Side-chain changes in a minibinder against a YhcH/YjgK/YiaL family protein

A surface that mixes acidic, basic and nonpolar side chains is awkward to bind, because each polar group that a binder covers gives up water and needs a suitable partner in return. The target here, a YhcH/YjgK/YiaL family protein from Prevotellaceae, presents such a surface, built mostly from strands and loops. The binder is a helical miniprotein of 94 residues. Every structure and every effect on binding described here comes from computation, and none has been measured.

Target sequence: MIIADLESCRRYYALHEQMEELFRYIRNRDFSCQAPGRITLLENKLFINLDEVELKSKEEQYLEFHQRYIDVQIPLLKEEVMGWSPINLLGNPDIAYDSEKDCGFYKRSGHEYFKVKPGQFTIFFPEEAHAPIIGEGRQKKLVAKIKV

Starting binder sequence: QSAFRRLSPLDQVNLILQAYQSMSIHTLANYIEELVQSLEEAGVDSRPARRVRALLEEFHRVAGDEEQARAVMSRIRRALNRLRRELRRLAAAQ

Predicted structure:
């Protein structure tokens, strides 16, 4: 898992061939007036979901994981808390991984929780589960998916 | 019995709301159908619960039109947020 400033994103380009394209797209745009929706940068390999969500309490959120995509998450309006766990410490999921959905869930607390601010990003890899959208009020955020 | 059905109605709503970004509208509809059954079994018959059920019926009527089905699913998301707030209030009162 990575938490970093968007200004330092170049440090992470070597992690995947699509990282540079993603961060160049995000850094050069203002999403404040853009309506929620999906932005496809490369079919089946790189897309961004721009979403408006209601933040929730820690105990309401599940740890989720994906096997086919890396998650890059970017809060735009306010600080968001995100939970994290390595999957090898979690045992069997409470909702089994579904290959068509590329998602599975654990109903339990994360091992760690991090505050992520506007101007920062997180990267979650398939070996990790994360619990996003923790806090109060409304959030606008980017959730980018990079195919592994 | 599925692992999803063993969750409380509030936990089911929270999972569905979290999954909107990652699941297709048809997969979401399947989970919402299980939620509606759980609400009936629990005796939850509030305005938000009735709204979710009504919108799910509309979703099935327009399921062959992807644009309309997506629009209905967005309306279900808003109704689920109202239902979540109600279920939270009920849980807090206990």
């Amino acid at each position: 898992m990575i938490i970093a400033d968007l200004e330092s994103c170049r440090r992470y380009y070597a992690l995947h061939e699509q990282m540079e394209e993603l961060f160049r797209y995000i850094r050069n745009r203002d999403f404040s007036c853009q309506a929620p929706g999906r932005i496809t940068l490369l079919e089946n390999k790189l897309f961004i979901n721009l979403d408006e969500v209601e933040l929730k309490s820690k105990e309401e959120q599940y740890l989720e994981f994906h096997q086919r995509y890396i998650d890059v998450q970017i809060p735009l309006l306010k600080e968001e808390v995100m939970g994290w766990s390595p999957i090898n410490l979690l045992g069997n999921p409470d909702i089994a991984y579904d290959s068509e959905k590329d998602c599975g869930f654990y109903k339990r607390s994360g091992h760690e929780y991090f505050k992520v601010k506007p101007g920062q990003f997180t990267i979650f890899f398939p070996e990790e589960a994360h619990a996003p959208i923790i806090g109060e009020g409304r959030q606008k955020k980017l959730v980018a998916k990079i195919k592994v | 019995q599925s692992a999803f059905r063993r969750l409380s109605p509030l936990d089911q709503v929270n999972l569905i709301l979290q999954a909107y970004q990652s699941m297709s509208i048809h997969t979401l509809a399947n989970y919402i159908e299980e939620l509606v059954q759980s609400l009936e079994e629990a005796g939850v018959d509030s305005r938000p619960a009735r709204r979710v059920r009504a919108l799910l019926e509309e979703f099935h009527r327009v399921a062959g039109d992807e644009e309309q089905a997506r629009a209905v699913m967005s309306r279900i998301r808003r109704a689920l947020n109202r239902l979540r707030r109600e279920l939270r209030r009920l849980a807090a009162a206990q």

Each mutant is made from the template, meaning the best design so far, and is compared with it. At the outset the template is the starting binder.

Q21H is expected to hurt binding badly. In the template, Gln21 on the binder's first helix lies against target Asp51 and hydrogen bonds to it. The mutant cannot be placed reliably on the target. A rigid imidazole ring may be unable to reproduce the reach and geometry of the flexible amide, and Gln21 stays.

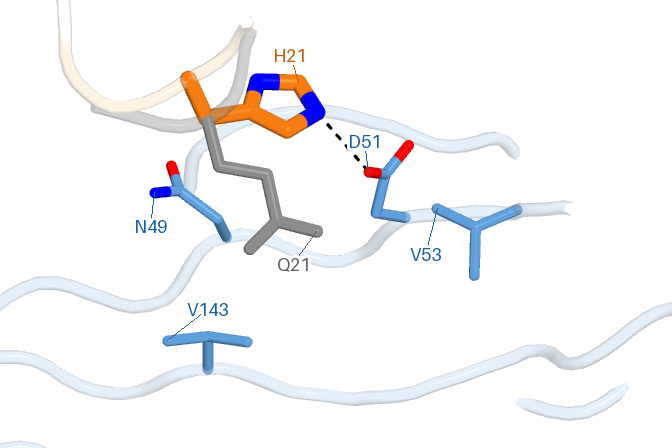
Q21H among target Asn49, Asp51, Val53 and Val143, with the old side chain in gray, the new one in orange and target residues in blue. Only one of the repeated predictions is pictured each time, with dashes for its possible hydrogen bonds; the description keeps to bonds found in a majority of the models.

Q18V comes out far behind in the prediction. Binder Gln18, also on helix 1, rests on target Tyr62 and hydrogen bonds to its backbone and to target Glu64. Valine is shorter and has no polar group to offer these partners, which probably explains why no convincing complex emerges.

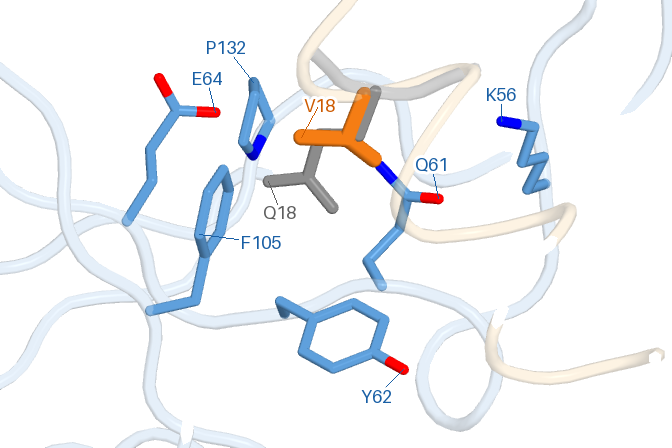
Q18V laid onto the template's pose, with target Gln61, Tyr62, Glu64 and Pro132.

The N14R mutant is expected to be a much weaker binder. Asn14 of helix 1 sits against target Glu60, whereas the mutant's placement is uncertain. Arginine might seem a natural partner for a glutamate, but it is far longer than asparagine and target Lys56 is nearby, so crowding or repulsion could outweigh the attraction.

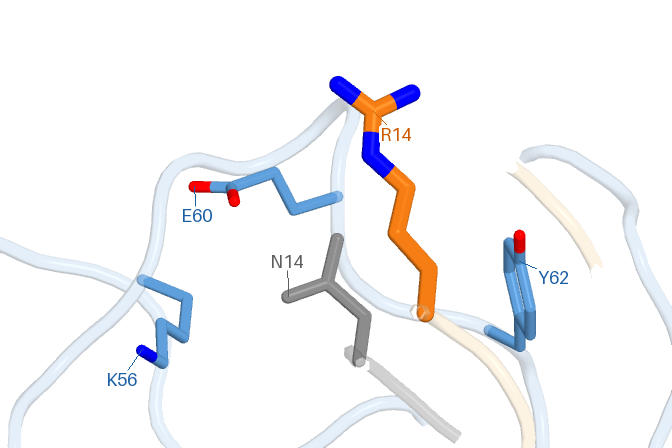
N14R beside target Lys56, Glu60 and Tyr62.

With A3V + N81M, the prediction falls far behind the template. Binder Ala3, in the N-terminal loop, only grazes target Asp94 and Ile95, and binder Asn81 on helix 4 hardly reaches target Glu54. The mutant has no dependable binding mode. Such marginal contacts do not explain the loss, and neither change can be blamed alone.

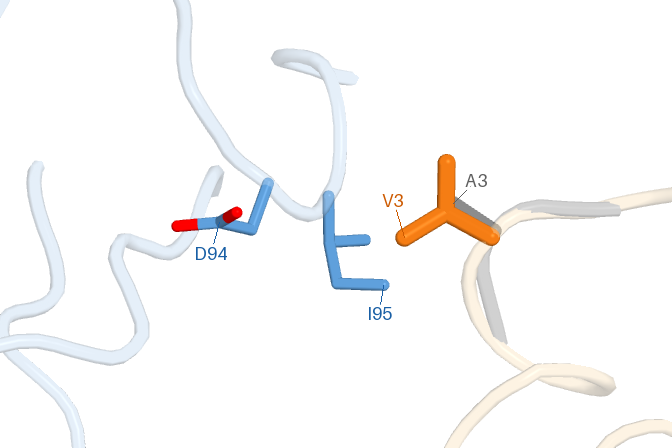
A3V overlaid on the template's pose, near target Asp94 and Ile95.

M23I is expected to hurt a great deal. Met23, in the loop after the binder's first helix, lies against target Lys101 and Phe105, and with isoleucine the complex is no longer well defined. Both side chains are nonpolar, so shape is the likely issue: methionine is slender and flexible, while isoleucine branches next to the backbone.

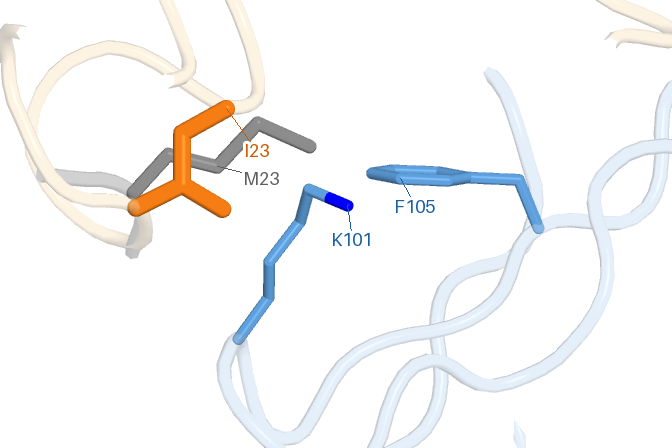
M23I superimposed on the template's pose, with target Lys101 and Phe105.

R88P gives a far weaker predicted binder. Arg88 on helix 4 leans on target Glu60 and forms a salt bridge with it. Proline removes the charge and also lacks the backbone NH that a helix needs. Either effect could account for the absence of a trustworthy bound structure.

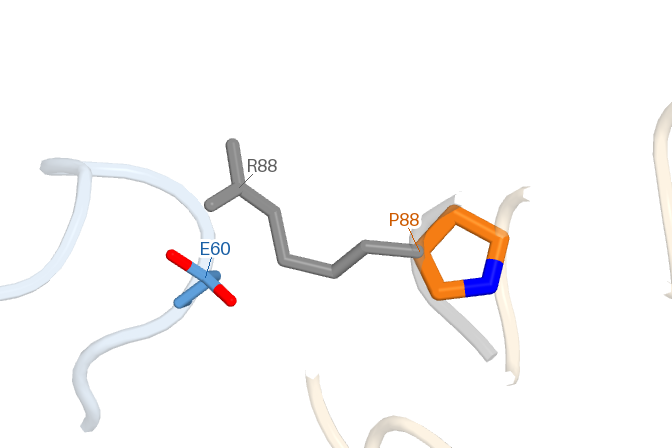
R88P laid onto the template's pose, opposite target Glu60.

R84Q comes out behind in the prediction. Binder Arg84, a turn earlier on helix 4, forms salt bridges with target Glu54 and Glu60 while lying against the like-charged target Lys56. The mutant's own contacts are uncertain. Neutral glutamine would relieve the repulsion, but losing the attraction to the acids seems to cost more.

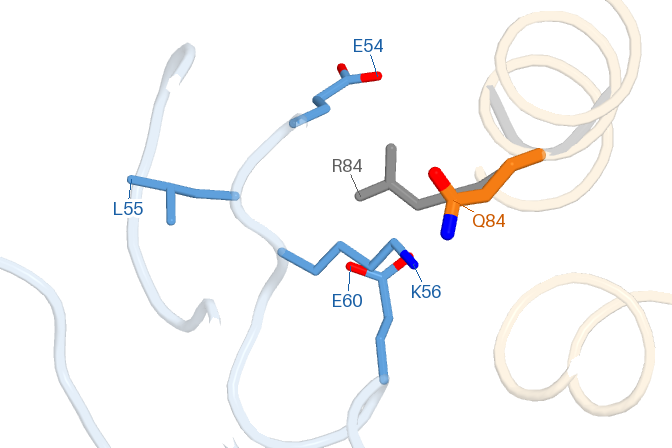
R84Q overlaid on the template's pose, with target Glu54, Leu55, Lys56 and Glu60.

L15I is expected to help, and it becomes the template. Leu15 on helix 1 contacts target Tyr62, Ile95 and Phe105, and isoleucine keeps only the aromatic partners. Nearby, binder Asp11 settles against Tyr62 and trades a backbone hydrogen bond to it for a side-chain one, while binder Gln18 gains a hydrogen bond to target Gln61. Binder Gln21 loses its packing against target Asp51, and binder Arg84 its salt bridge to target Glu54. The benefit may come from a small reseating of the helix.

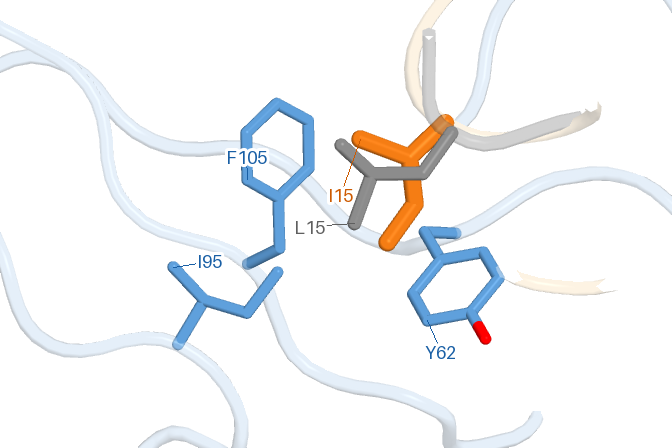
L15I with target Tyr62, Ile95 and Phe105.

D11I is expected to weaken binding severely. Asp11 on helix 1 touches and hydrogen bonds to target Tyr62, and it forms a salt bridge with target Lys107. Isoleucine can supply neither polar interaction and might leave the lysine's charge without a partner. The mutant finds no reliable position on the target.

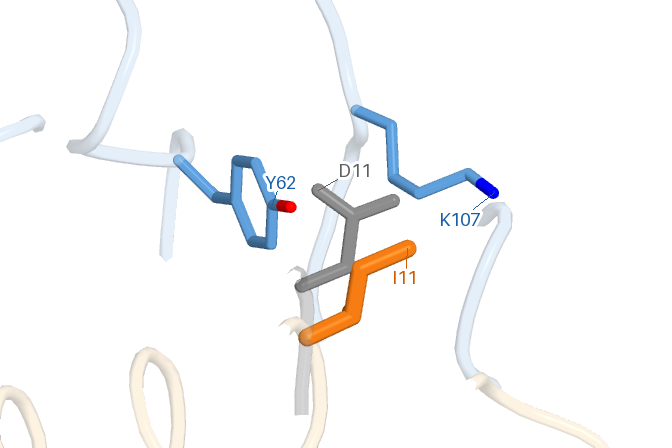
D11I next to target Tyr62 and Lys107.

T27E comes out ahead in the prediction and is carried forward. On the binder's second helix, both threonine and glutamate lie against target Lys101, and elsewhere binder Gln21 loses contact with target Pro132. A longer, acidic side chain could suit the lysine, but no salt bridge appears, so the contacts leave the gain unexplained.

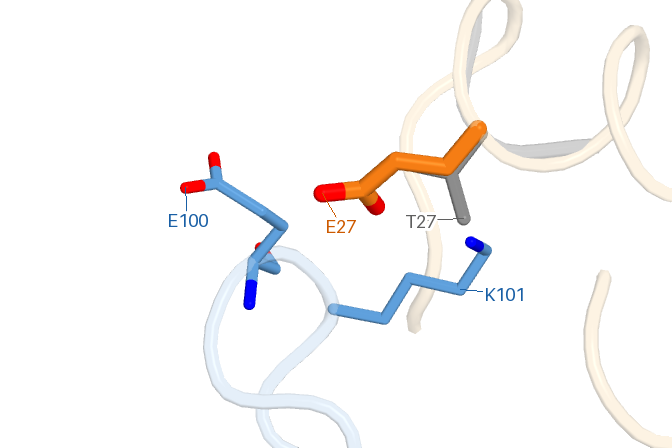
T27E beside target Glu100 and Lys101.

R84K comes out about level in the prediction, so the template keeps arginine. Lysine preserves the salt bridge to target Glu60 but gives up the contact with target Lys56, and binder Arg88 fits less closely against Glu60. Taken with the glutamine mutant, this suggests that positive charge matters more at position 84 than the exact group carrying it.

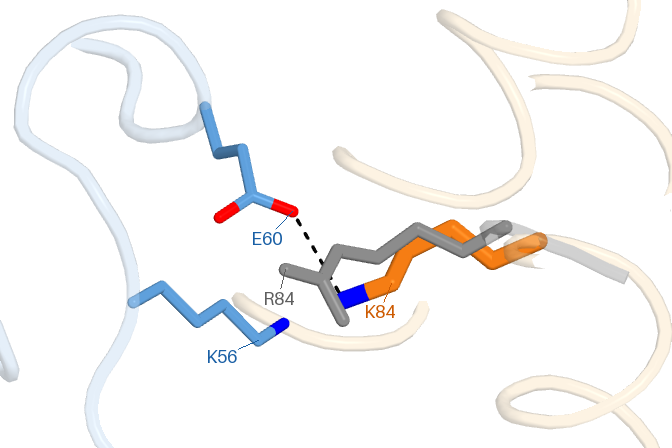
R84K with target Lys56 and Glu60.

The E27R mutant is expected to be a far weaker binder. Arginine retains the contact with target Lys101, reaches target Glu100 and hydrogen bonds to its backbone, while binder Met23 parts from target Phe105. A full positive charge beside Lys101 is a plausible cause, and the added contacts evidently do not compensate.

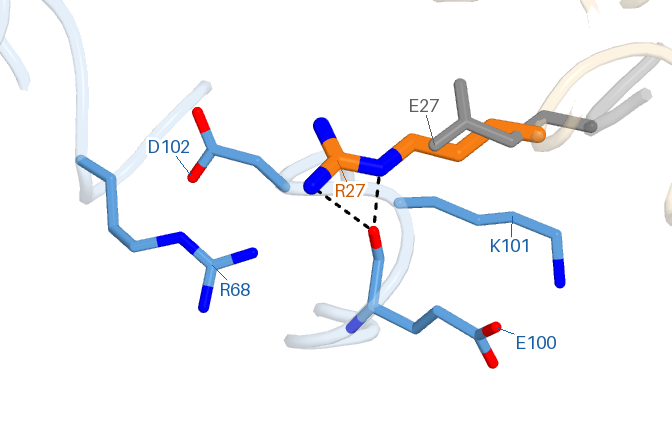
E27R among target Arg68, Glu100, Lys101 and Asp102.

Q18Y + S22Q lands far behind in the prediction. In this template, binder Gln18 hydrogen bonds to target Gln61, Glu64 and the Tyr62 backbone, and it nestles against target Tyr62 and Pro132. Ser22, at the end of helix 1, merely brushes target Arg38, Asn49, Glu64, His66 and Lys145. The mutant yields no credible complex. A bulky ring in place of the well-connected amide is the likelier culprit, though the changes are not tested separately.

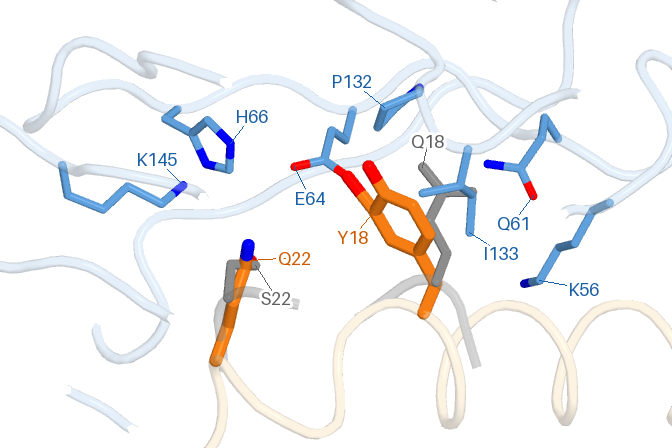
Q18Y + S22Q with target Gln61, Glu64, His66, Pro132 and Lys145.

E27H is expected to help, and His27 enters the template. Histidine lies against both target Glu100 and Lys101, where glutamate meets only the lysine. A compact, mostly neutral ring may cover this pair of opposite charges without repelling either. Binder Met23 again separates from target Phe105, so that loss alone is unlikely to explain the arginine result.

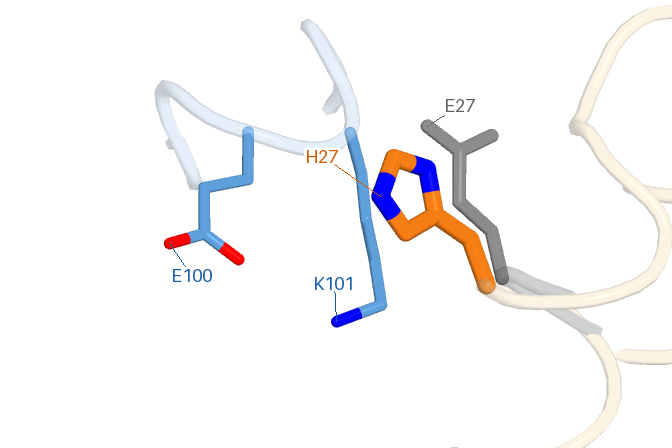
E27H next to target Glu100 and Lys101.

H27D + Y31W is expected to make little difference and is not adopted. Aspartate keeps the contact with target Lys101 but loses Glu100. Further along helix 2, tryptophan touches Lys101 as tyrosine does and extends to target Phe105. Binder Ile15 gains contact with target Ile95 as binder Phe4 loses it, and binder Gln18 leaves target Pro132. The changes may offset each other, or each may be nearly neutral.

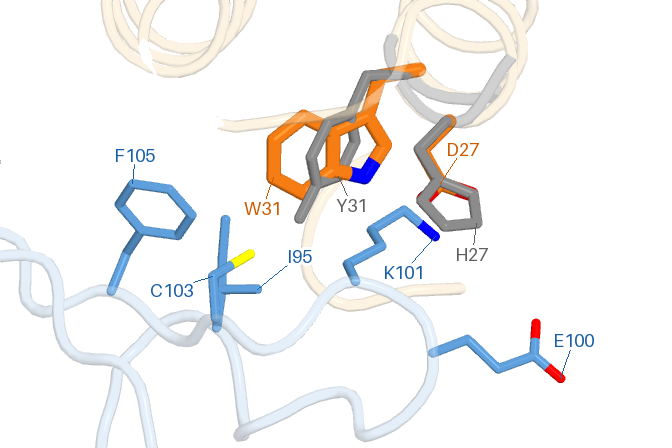
H27D + Y31W with target Ile95, Glu100, Lys101, Cys103 and Phe105.

For Q18R + S22Y, much weaker binding is expected. The mutant replaces the amide that links binder position 18 to target Gln61, Glu64 and the Tyr62 backbone, and it puts a large ring where binder Ser22 only skims target Asn49 and Lys145. No bound arrangement can be trusted. Both new side chains are larger, so crowding from either is plausible.

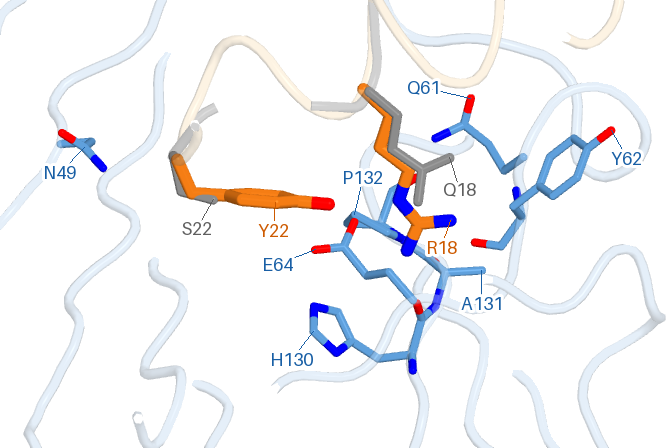
Q18R + S22Y laid onto the template's pose, with target Asn49, Gln61, Tyr62, Glu64, His130 and Pro132.

Y20A + N30E comes out ahead in the prediction, and both changes are kept. Position 20 on helix 1 scarcely meets target Asp51 as either tyrosine or alanine. On helix 2, Asn30 only grazes target Lys101, whereas glutamate forms a salt bridge with it despite approaching the like-charged target Glu100. Binder Ser22 gains a backbone hydrogen bond to target Asn49, binder Asn81 settles against target Glu54, and binder Arg84 regains its bridge to Glu54, while binder Gln21 loses contact with target Val143. The Lys101 salt bridge is an appealing explanation, but removing the tyrosine could also contribute.

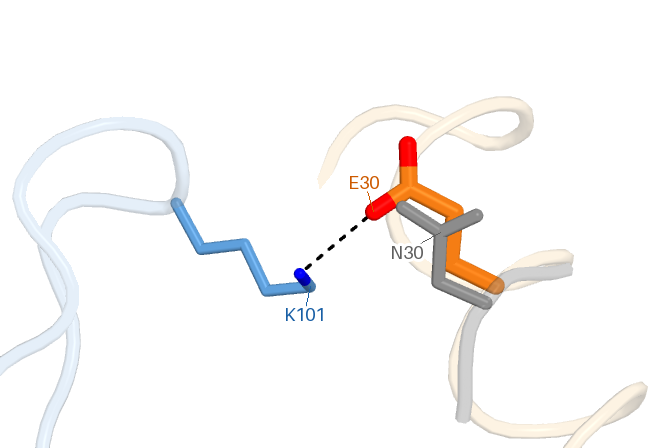
N30E facing target Lys101.

D11Y is expected to hurt, so Asp11 stays. Tyrosine still rests on target Tyr62, but the hydrogen bond to it disappears along with the contact and salt bridge to target Lys107. Binder His27 gains a hydrogen bond to the backbone of target Glu100, while binder Asn14 loses one to target Lys56 and binder Phe4 leaves target Ile95. As with isoleucine, bulk appears to be a poor substitute for the carboxylate.

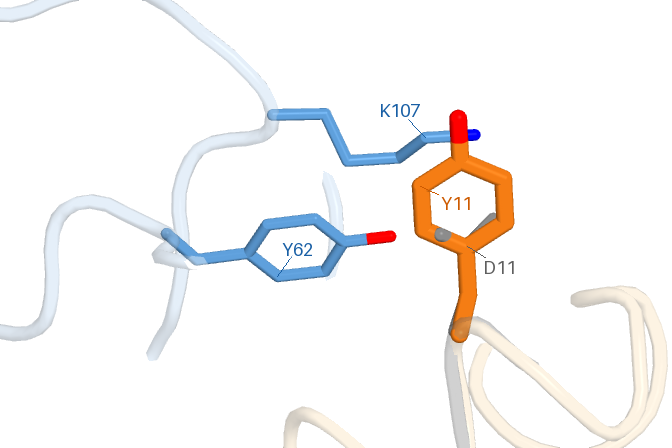
D11Y beside target Tyr62 and Lys107.

The best design in the series is the Y20A + N30E mutant, which differs from the starting binder by L15I + Y20A + T27H + N30E. It is expected to be a far stronger binder than the start, and its interface is modelled with confidence.

Final binder sequence: QSAFRRLSPLDQVNIILQAAQSMSIHHLAEYIEELVQSLEEAGVDSRPARRVRALLEEFHRVAGDEEQARAVMSRIRRALNRLRRELRRLAAAQ

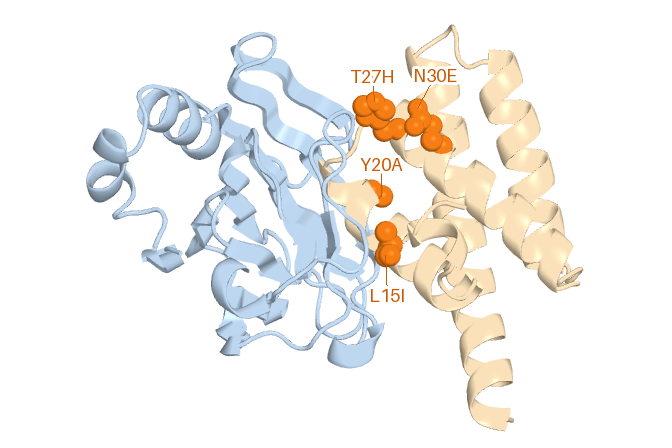
The whole final complex, with the target in pale blue, the binder in pale orange and the side chains that differ from the start as orange spheres.

The predictions favor a binder whose first helix matches the target closely in shape and polarity. Position 11 prefers aspartate, paired with target Lys107 and hydrogen bonded to Tyr62. Position 15 does better with isoleucine than leucine against target Tyr62 and Phe105. Amides suit the neighboring sites: Asn14 by target Lys56 and Glu60, Gln18 among target Gln61, Tyr62 and Glu64, and Gln21, which in the final model lies on target Pro132 and Ile133 and hydrogen bonds to Lys141.

Around that helix, the predictions favor complementing the local charge. Target Lys101 is surrounded by binder Met23, His27, Glu30 and Tyr31, with histidine the best single change tried at 27 and the glutamate supported only in combination with Ala20. Helix 4 presents positive charge, with Arg77 facing target Asp51 and Arg84, Arg85 and Arg88 facing the acidic patch of target Glu54 and Glu60. Lysine serves about as well at 84.

The changes to avoid, according to these predictions, are removing the charge at binder position 11 or 84, swapping the amides at 14, 18 and 21 for bulkier or nonpolar groups, putting isoleucine at 23, placing arginine at 27 beside target Lys101, and interrupting helix 4 with proline at 88.